Reading an antibody interface, side chain by side chain

The starting design is an antibody Fv that sits against L-rhamnose mutarotase from Bacteroidota, with its heavy chain (HC) resting on helices and its light chain (LC) reaching the neighboring loops. All structures and binding outcomes here are computational estimates, and none has been measured.

Target sequence: MNPKFNWCFAMLLSLLFAGCFQTTTSSKTGPALEERVFVVNIADDDIKLKEYLQYHKQVWPEVEAGFKKAGYKKIVLYRYANLLVMTITVPAGADLNSMGKIAEGYDPKCAEWNKLMSNYQVGVKGTKPGETWVEATSFYSFINQ

Starting design: VH: EVQLVESGGGLVQPGGSLRLSCAASEFTSSPYSQSWVRQAPGKGLEWVSVILHLGDTGYADSVKGRFTISRDSSKNTLYLQMNSLRAEDTAVYYCARKDLITGFEYWGQGTLVTVSS VL: DIQMTQPPSPLFASVGDRVTITCRASQSVYNNLAWYQQKPGKAPKLLIYKASNLQSGVPSRFSGSGSETEFTLTISSLQPDDFATYYCQQDNKTPYTFGQGTKVEIK

The two are predicted to dock like this:
Amino acid sequence: MNPKFNWCFAMLLSLLFAGCFQTTTSSKTGPALEERVFVVNIADDDIKLKEYLQYHKQVWPEVEAGFKKAGYKKIVLYRYANLLVMTITVPAGADLNSMGKIAEGYDPKCAEWNKLMSNYQVGVKGTKPGETWVEATSFYSFINQ
Amino acid sequence: EVQLVESGGGLVQPGGSLRLSCAASEFTSSPYSQSWVRQAPGKGLEWVSVILHLGDTGYADSVKGRFTISRDSSKNTLYLQMNSLRAEDTAVYYCARKDLITGFEYWGQGTLVTVSS
Amino acid sequence: DIQMTQPPSPLFASVGDRVTITCRASQSVYNNLAWYQQKPGKAPKLLIYKASNLQSGVPSRFSGSGSETEFTLTISSLQPDDFATYYCQQDNKTPYTFGQGTKVEIK
């Protein structure tokens, strides 16, 4: 449990949490990586969902450059109805709080993107008013080594 | 500061048509959405229609099929085409703009539409 | 459609009073709720957005609270300039409905 990392605003760039870890890899030849998983709902409005998905057909170049500068290795967004699941792959032991600050601070467009995405994102069960992304907790893992 | 100016209101007979315009004083590259909101004399505010940043639209049930919201980004102008007008459409029509995550921060002064025989 | 319900008008108050105006949504709108002030012959003025954020230039005596289905606008010490009609609006799901308004009148 890491209560120091409860701040969350919007989209991919504002992820300031470092939470509990589970390892998903044991490759000896590459750097160790870890996967973090986050959830959020999109407002239950057809036109908002349509626009949210449309924006992700062409994420602003400055935002993607911010991801690269911050050291994110992989970011994937999944959707089921209005539920979004984001997986983030980072170097093991990475401080997501520091990485998020680097990404958002890379260009003014990065902060603008996070504000824009917050127009579509709403919380999930247990979030405080205005909170959006919540980190999911791993409770089972199988590794076939 | 953004200023919004509505025009095109007036007196029209039932079944007639009007086109309202809303000109904005500034261009912006930042995302925003725009709405039409009306107020019948002595009554409260009624949301009429929205156009989101990427062009998706929504309408109040009372106007669906009769009113069309649109915009011309090159002219920085929002439109409301009103067809098949009824007496209950009589109202002051405001245009309003929402930048990013705020509410509707910018409002025009309104234009009066009167539907009467 | 999401129905927004406010207390009936008028709400009588005196200068200096703490005034609260409630707004109830027929289903969750999360924090996608704004408050507007309107005076006769004028366009509405945004006071509060996202349930609790004070709009720039709005006096600090105004505050908003609540989430999901129940929201409150509070005026901590009513001033003469605050006699007006107040509307809540949800922008969670189209149609982006307003409450019917609550007029604050001098007692």
């Amino acid at each position: 449990m890491n209560p120091k990392f409860n701040w969350c605003f919007a989209m991919l760039l504002s992820l300031l949490f470092a939470g509990c870890f589970q390892t998903t890899t044991s490759s000896k030849t590459g750097p160790a990586l870890e996967e973090r998983v986050f959830v959020v709902n999109i407002a239950d409005d057809d036109i908002k969902l349509k626009e949210y998905l449309q924006y992700h057909k062409q994420v602003w170049p400055e935002v993607e450059a911010g991801f690269k500068k911050a050291g994110y290795k992989k970011i994937v967004l999944y959707r089921y109805a209005n539920l979004l699941v984001m997986t983030i792959t980072v170097p093991a032991g990475a401080d997501l709080n520091s990485m998020g600050k680097i990404a958002e601070g890379y260009d003014p467009k990065c902060a603008e993107w996070n504000k824009l995405m917050s127009n579509y994102q709403v919380g999930v069960k247990g979030t405080k008013p205005g909170e959006t992304w919540v980190e999911a907790t791993s409770f089972y893992s199988f590794i076939n080594q | 500061e953004v200023q919004l100016v509505e025009s095109g209101g007036g007196l029209v007979q039932p079944g007639g048509s009007l086109r309202l315009s809303c000109a904005a004083s500034e261009f912006t590259s930042s995302p925003y959405s725009q709405s039409w909101v009306r107020q019948a004399p002595g009554k409260g505010l009624e949301w009429v229609s929205v156009i989101l940043h990427l062009g998706d639209t929504g309408y109040a049930d009372s106007v669906k099929g009769r009113f069309t919201i649109s915009r011309d980004s090159s002219k920085n102008t929002l439109y409301l085409q009103m067809n098949s007008l009824r007496a209950e459409d009589t109202a002051v029509y405001y245009c309003a703009r929402k930048d990013l995550i705020t509410g509707f921060e910018y409002w025009g002064q309104g234009t009066l539409v009167t539907v009467s025989s | 459609d999401i129905q927004m319900t406010q207390p009936p008008s008028p709400l009588f108050a005196s200068v200096g009073d703490r005034v609260t105006i409630t707004c109830r949504a027929s289903q969750s709108v999360y924090n996608n709720l704004a408050w507007y002030q309107q005076k006769p012959g004028k366009a509405p003025k945004l006071l509060i957005y996202k349930a609790s954020n004070l709009q720039s230039g709005v006096p600090s005596r105004f505050s908003g609270s609540g989430s999901e289905t129940e929201f409150t606008l509070t005026i901590s010490s009513l001033q003469p300039d605050d006699f007006a009609t107040y509307y809540c609006q949800q922008d969670n799901k189209t149609p982006y409905t307003f409450g019917q308004g609550t007029k604050v009148e001098i007692k």

Numbering runs sequentially along each chain. Antibody residues carry HC or LC, and all others belong to the target. CDR-H2 lies along the helix from Ile47 to Tyr55, while CDR-H1 and CDR-H3 meet the helix bearing Leu116 and Asn119. CDR-L3 engages Asp44, Asp45 and Lys48, and CDR-L1 touches Val122. Each round mutates the best design so far, called the template, and is judged against it.

What does HC S30F + LC Y30Q do? HC Ser30 grazes Glu112, and LC Tyr30 rests on Val122. The calculation disfavors the pair. HC Phe30 leans on Glu112 and LC Gln30 still reaches Val122, but contacts with Trp60, Tyr55 and Glu51 are lost elsewhere. The new ring may displace the HC loops, or glutamine may cover valine less well.

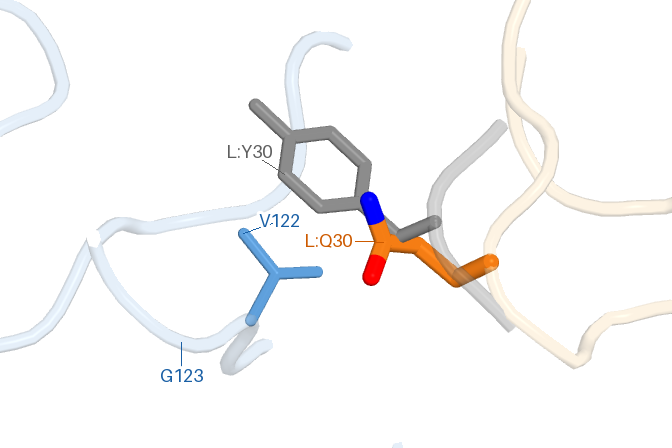
LC Y30Q beside Val122 and Gly123, with the old side chain gray, the new one orange and target residues blue. In every panel, a dashed line is a polar contact in that particular model; the text goes by what most predictions agree on, which may be fewer bonds.

How does HC G58I fare? HC Gly58, in CDR-H2, only brushes Ile47. Predicted binding is much weaker, and the variant cannot be placed reliably on the target. A branched side chain may not fit here, or the loop may need glycine's backbone freedom.

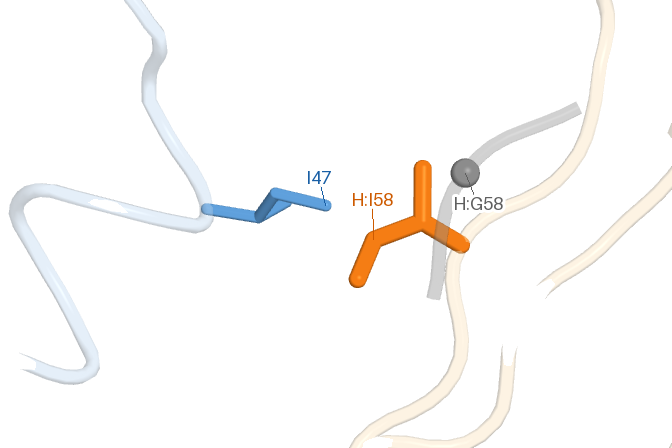
HC G58I near Ile47, with the variant overlaid on the template's pose.

What about HC L54R + HC G58A? HC Leu54 lies against Glu51, Gln54 and Tyr55 and hydrogen-bonds to Glu51 through its backbone, while HC Gly58 skims Ile47. The combination is predicted to be damaging. Both replacements keep those contacts, and HC His53 even gains a hydrogen bond to Tyr55, so the contacts do not explain the decline.

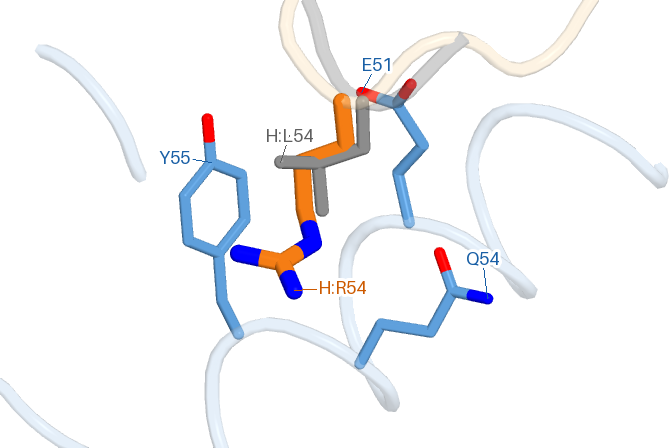
HC L54R with Glu51, Gln54 and Tyr55.

What comes of HC S30W + LC Y30M? The serine is at the fringe of Glu112, and the tyrosine covers Val122. This pair is strongly disfavored by the calculation, which finds no dependable binding arrangement. Tryptophan may be too bulky, but losing the tyrosine could matter too.

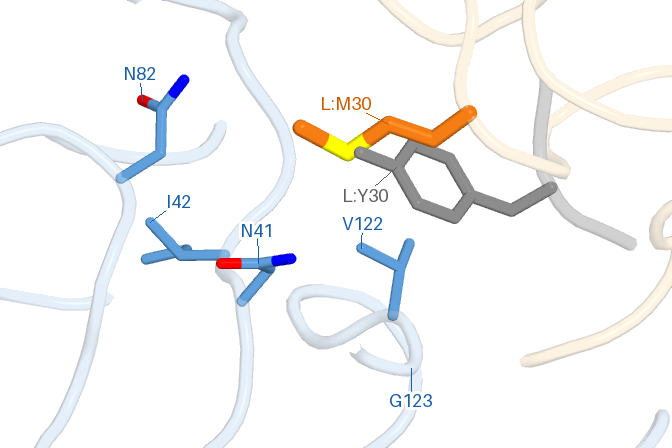
LC Y30M amid Asn41, Ile42, Asn82, Val122 and Gly123.

How does HC D56P + LC N31Y play out? HC Asp56 touches Ile47, Lys50 and Glu51, forming a salt bridge with the lysine while sitting near the like-charged glutamate. LC Asn31 hardly reaches Gly130. Predicted binding is stronger, and both mutations enter the template. HC Pro56 keeps the same neighbors without the charge, and LC Tyr31 settles against Lys128 and Pro129. Relief from repulsion and new ring contact plausibly outweigh the lost salt bridge and a few contacts shed elsewhere.

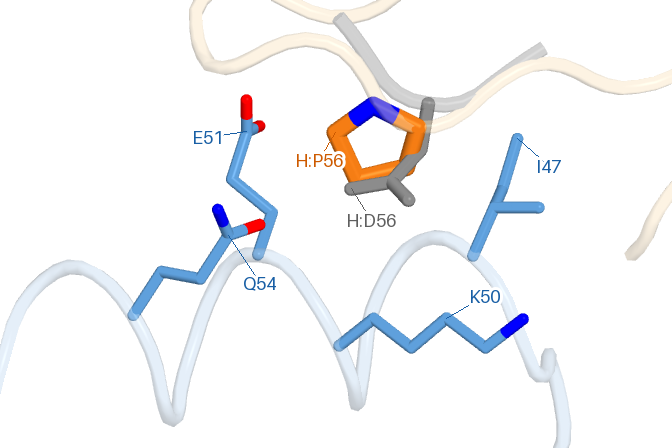
HC D56P facing Ile47, Lys50, Glu51 and Gln54.

What happens with HC L54I + LC Y96N? The leucine occupies the Glu51, Gln54 and Tyr55 patch, and LC Tyr96 hydrogen-bonds to Asp45. The pair is predicted to be tolerated, with no real gain, and the template stays. HC Ile54 preserves leucine's contacts, whereas LC Asn96 loses steady touch with the target. New contacts from CDR-H3 and LC Thr94 may compensate.

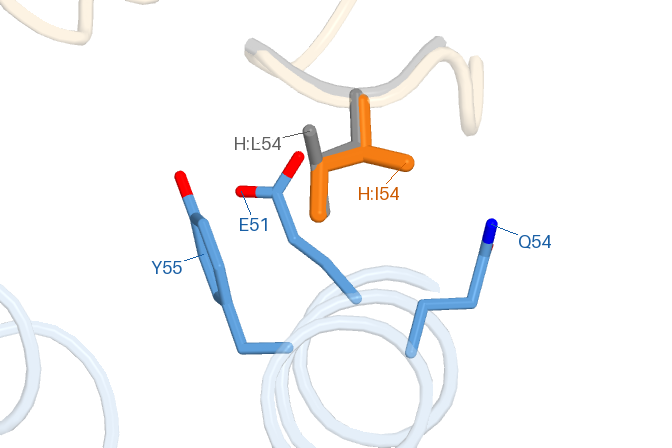
HC L54I against Glu51, Gln54 and Tyr55.

And HC L54F alone? Leucine is still nestled against Glu51, Gln54 and Tyr55. The calculation favors phenylalanine, which is carried forward. It keeps the same partners, while HC His53 regains Tyr55, HC Ile101 picks up Glu112 and LC Tyr31 lets go of Lys128. The benefit may come from how the loops settle in this template as much as from the ring itself.

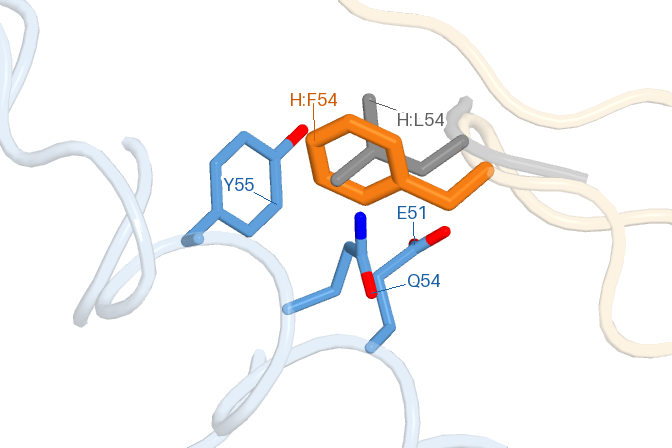
HC L54F alongside Glu51, Gln54 and Tyr55.

Where does HC I101L + LC Y30P lead? HC Ile101, in CDR-H3, contacts Glu112 and Lys115, and LC Tyr30 sits on Val122. Predicted binding is essentially unchanged, so neither is kept. HC Leu101 trades Lys115 for Leu116, and LC Pro30 still meets Val122. Both sites keep nonpolar contact, which may be enough.

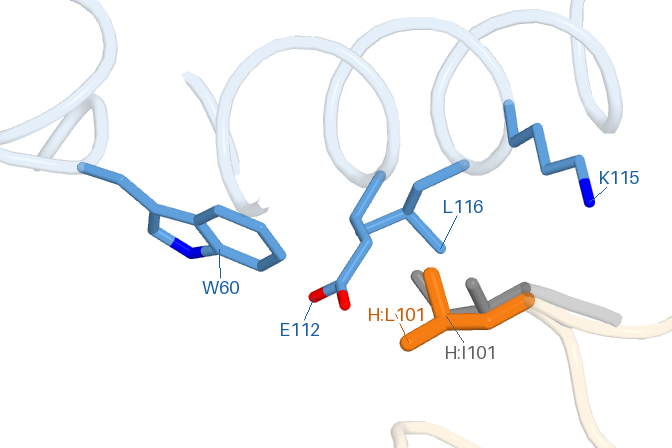
HC I101L among Trp60, Glu112, Lys115 and Leu116.

What is the effect of HC G58R + LC Y49F? The glycine is just within reach of Ile47, and LC Tyr49, a framework residue, has no consistent target contact. The pair is predicted to be severely damaging. HC Arg58 forms a salt bridge with Asp46 and presses on Ile47, but also approaches the positive Lys50, and LC Thr94 loses its side-chain hydrogen bond to Asp45 and its contact with Ile47. With LC Phe49 still off the interface, crowding at HC position 58 is the likelier cause.

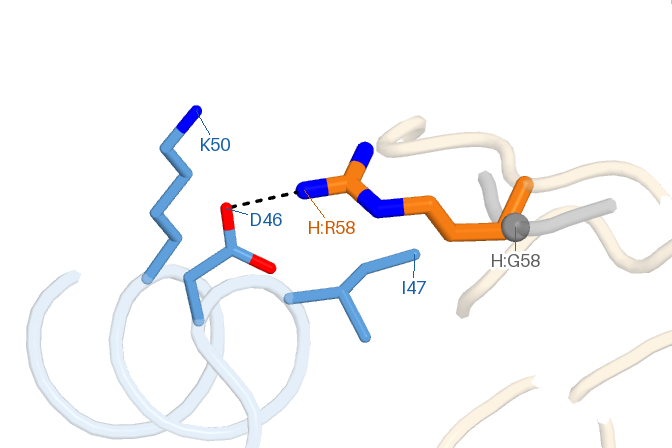
HC G58R near Asp46, Ile47 and Lys50.

How does the interface respond to HC H53D + LC K93R? HC His53 rests on Tyr55 and has a backbone hydrogen bond to Glu51. LC Lys93 lies along Asp44 and Asp45, forming a salt bridge with the former. The change is predicted to be advantageous, and both mutations join the template. HC Asp53 adds a hydrogen bond to Tyr55, while LC Arg93 keeps the salt bridge and also bonds to the Asp44 backbone. Either addition could account for the gain.

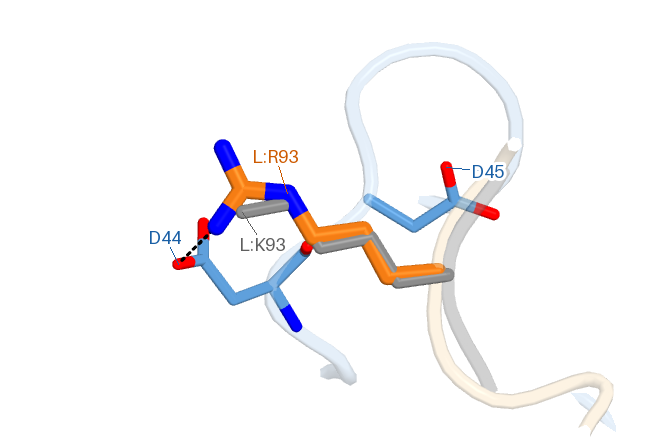
LC K93R beside Asp44 and Asp45.

What does HC G103D bring? HC Gly103, in CDR-H3, makes no lasting contact with the target. The calculation is indifferent, and glycine stays. HC Asp103 forms a salt bridge with Lys115, but that lysine now also sits near the like-charged LC Lys50. Repulsion and the cost of stripping water from charges may cancel the attraction.

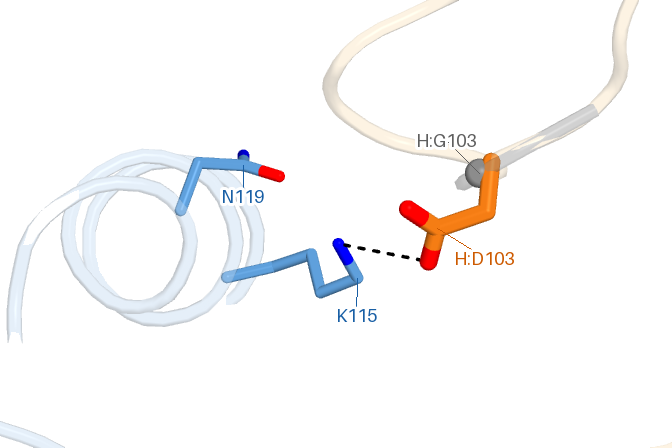
HC G103D with Lys115 and Asn119.

How about HC F54L + LC T94S? The phenylalanine covers Glu51, Gln54 and Tyr55. LC Thr94 touches Ile47 and hydrogen-bonds to Asp45 through both backbone and side chain. Predicted binding strengthens, and this becomes the template. HC Leu54 keeps its patch, and LC Ser94 retains Ile47 and the backbone bond but drops the side-chain bond. LC Arg93 loses its bond to the Asp44 backbone, while HC Pro56 gains Lys50 and LC Tyr96 gains Lys48. Since phenylalanine beat leucine earlier, either the smaller serine eases the fit or the preference at HC position 54 depends on its surroundings.

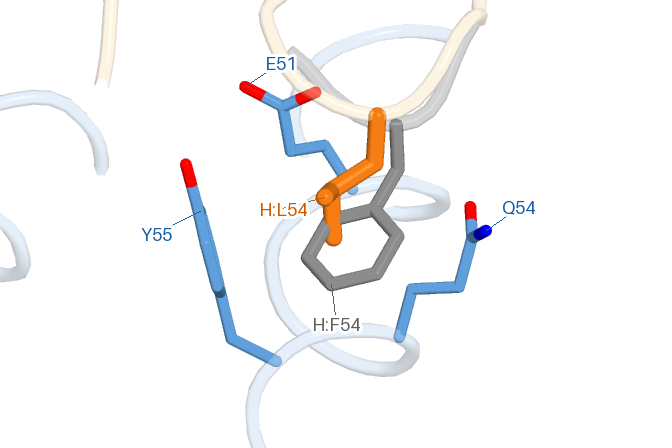
HC F54L next to Glu51, Gln54 and Tyr55.

What follows from HC P31A? HC Pro31, in CDR-H1, sits against Leu116. Alanine is disfavored by the calculation. It still touches Leu116, but HC Ile101 slips from Leu116 to Lys115, LC Lys50 loses a hydrogen bond to the Ser118 backbone, and LC Tyr96 leaves Lys48. Proline's rigid ring probably helps hold the wider interface in register.

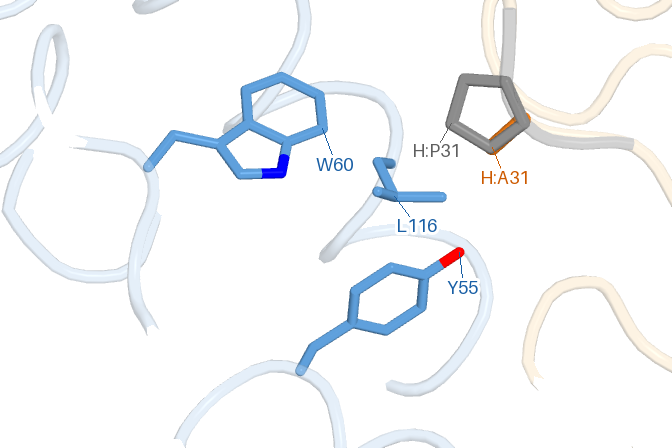
HC P31A near Tyr55, Trp60 and Leu116.

What do we get from LC Y31N + LC N92D? LC Tyr31 lies on Lys128 and Pro129, and LC Asn92 has only glancing contacts, including Asp44, Asp45 and Lys48. Predicted binding holds level, and the template is retained. LC Asn31 scarcely reaches Pro129 and Gly130, but LC Asp92 makes a backbone hydrogen bond to Lys48, LC Ser67 meets Pro129 and LC Ser94 adds a bond to Asp45. These may offset the missing ring.

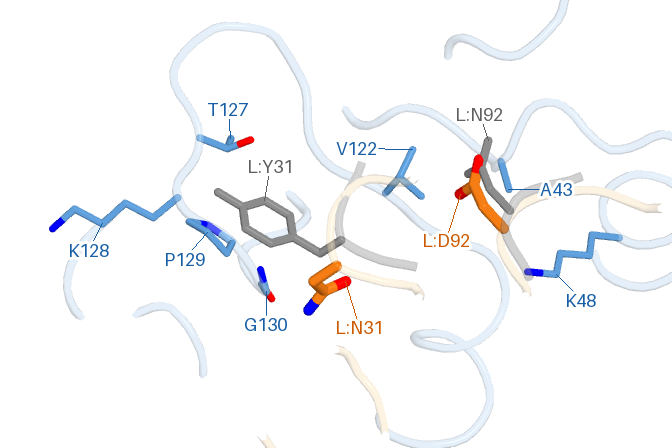
LC Y31N + LC N92D with Ala43, Lys48, Val122 and the loop from Thr127 to Gly130.

And what of HC V50L + HC L54K? HC Val50 lightly touches Ile47, and HC Leu54 fills its usual patch on Glu51, Gln54 and Tyr55. Predicted binding drops sharply. Both replacements keep their contacts, yet HC Leu52 loses Lys48 and CDR-H3 loses contacts with Asn119 and Glu112, despite some gains elsewhere. The larger HC Leu50 may shift the loops, or lysine may suit the patch poorly, as arginine may have earlier.

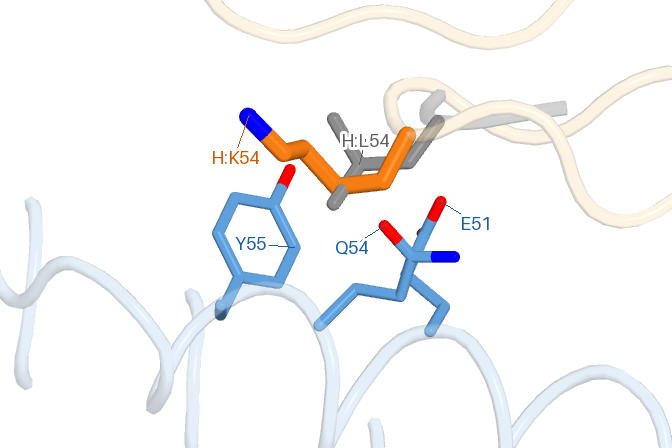
HC L54K at Glu51, Gln54 and Tyr55.

The best design overall is the template left by HC F54L + LC T94S. It differs from the start by HC H53D + HC D56P + LC N31Y + LC K93R + LC T94S. Its interface is confidently modelled, and its predicted binding is much stronger than the starting design's.

Final design: VH: EVQLVESGGGLVQPGGSLRLSCAASEFTSSPYSQSWVRQAPGKGLEWVSVILDLGPTGYADSVKGRFTISRDSSKNTLYLQMNSLRAEDTAVYYCARKDLITGFEYWGQGTLVTVSS VL: DIQMTQPPSPLFASVGDRVTITCRASQSVYYNLAWYQQKPGKAPKLLIYKASNLQSGVPSRFSGSGSETEFTLTISSLQPDDFATYYCQQDNRSPYTFGQGTKVEIK

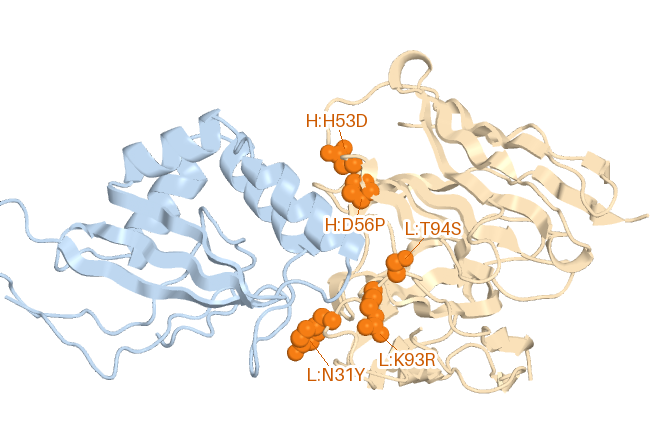
The final complex, with the target pale blue, the antibody pale orange and side chains that differ from the start as orange spheres.

So what does this target want? Along the Ile47 to Tyr55 helix, the predictions favor nonpolar side chains at HC positions 52, 54 and 56, with aspartate at HC position 53 bonding to Tyr55. Around Leu116, they favor proline at HC position 31 and aliphatic residues at HC positions 100 and 101, with LC Lys50 bonding to Ser118 nearby. The acidic Asp44 and Asp45 loop suits a positive residue at LC position 93 and hydrogen bonding from LC Ser94 and LC Tyr96, while the LC Asp91 backbone holds Lys48. Tyrosines at LC positions 30 and 31 cover Val122 and Pro129, though both can be replaced in some combinations, as can LC Tyr96.

The predictions argue most clearly against replacing HC Gly58 or HC Pro31. Large aromatics at HC position 30 and positive charges at HC position 54 also look unwise, though they appear only in paired mutations. Added salt bridges bring no predicted gain here, and each comes with like charges close together, so check a new charge's neighbors before counting on it.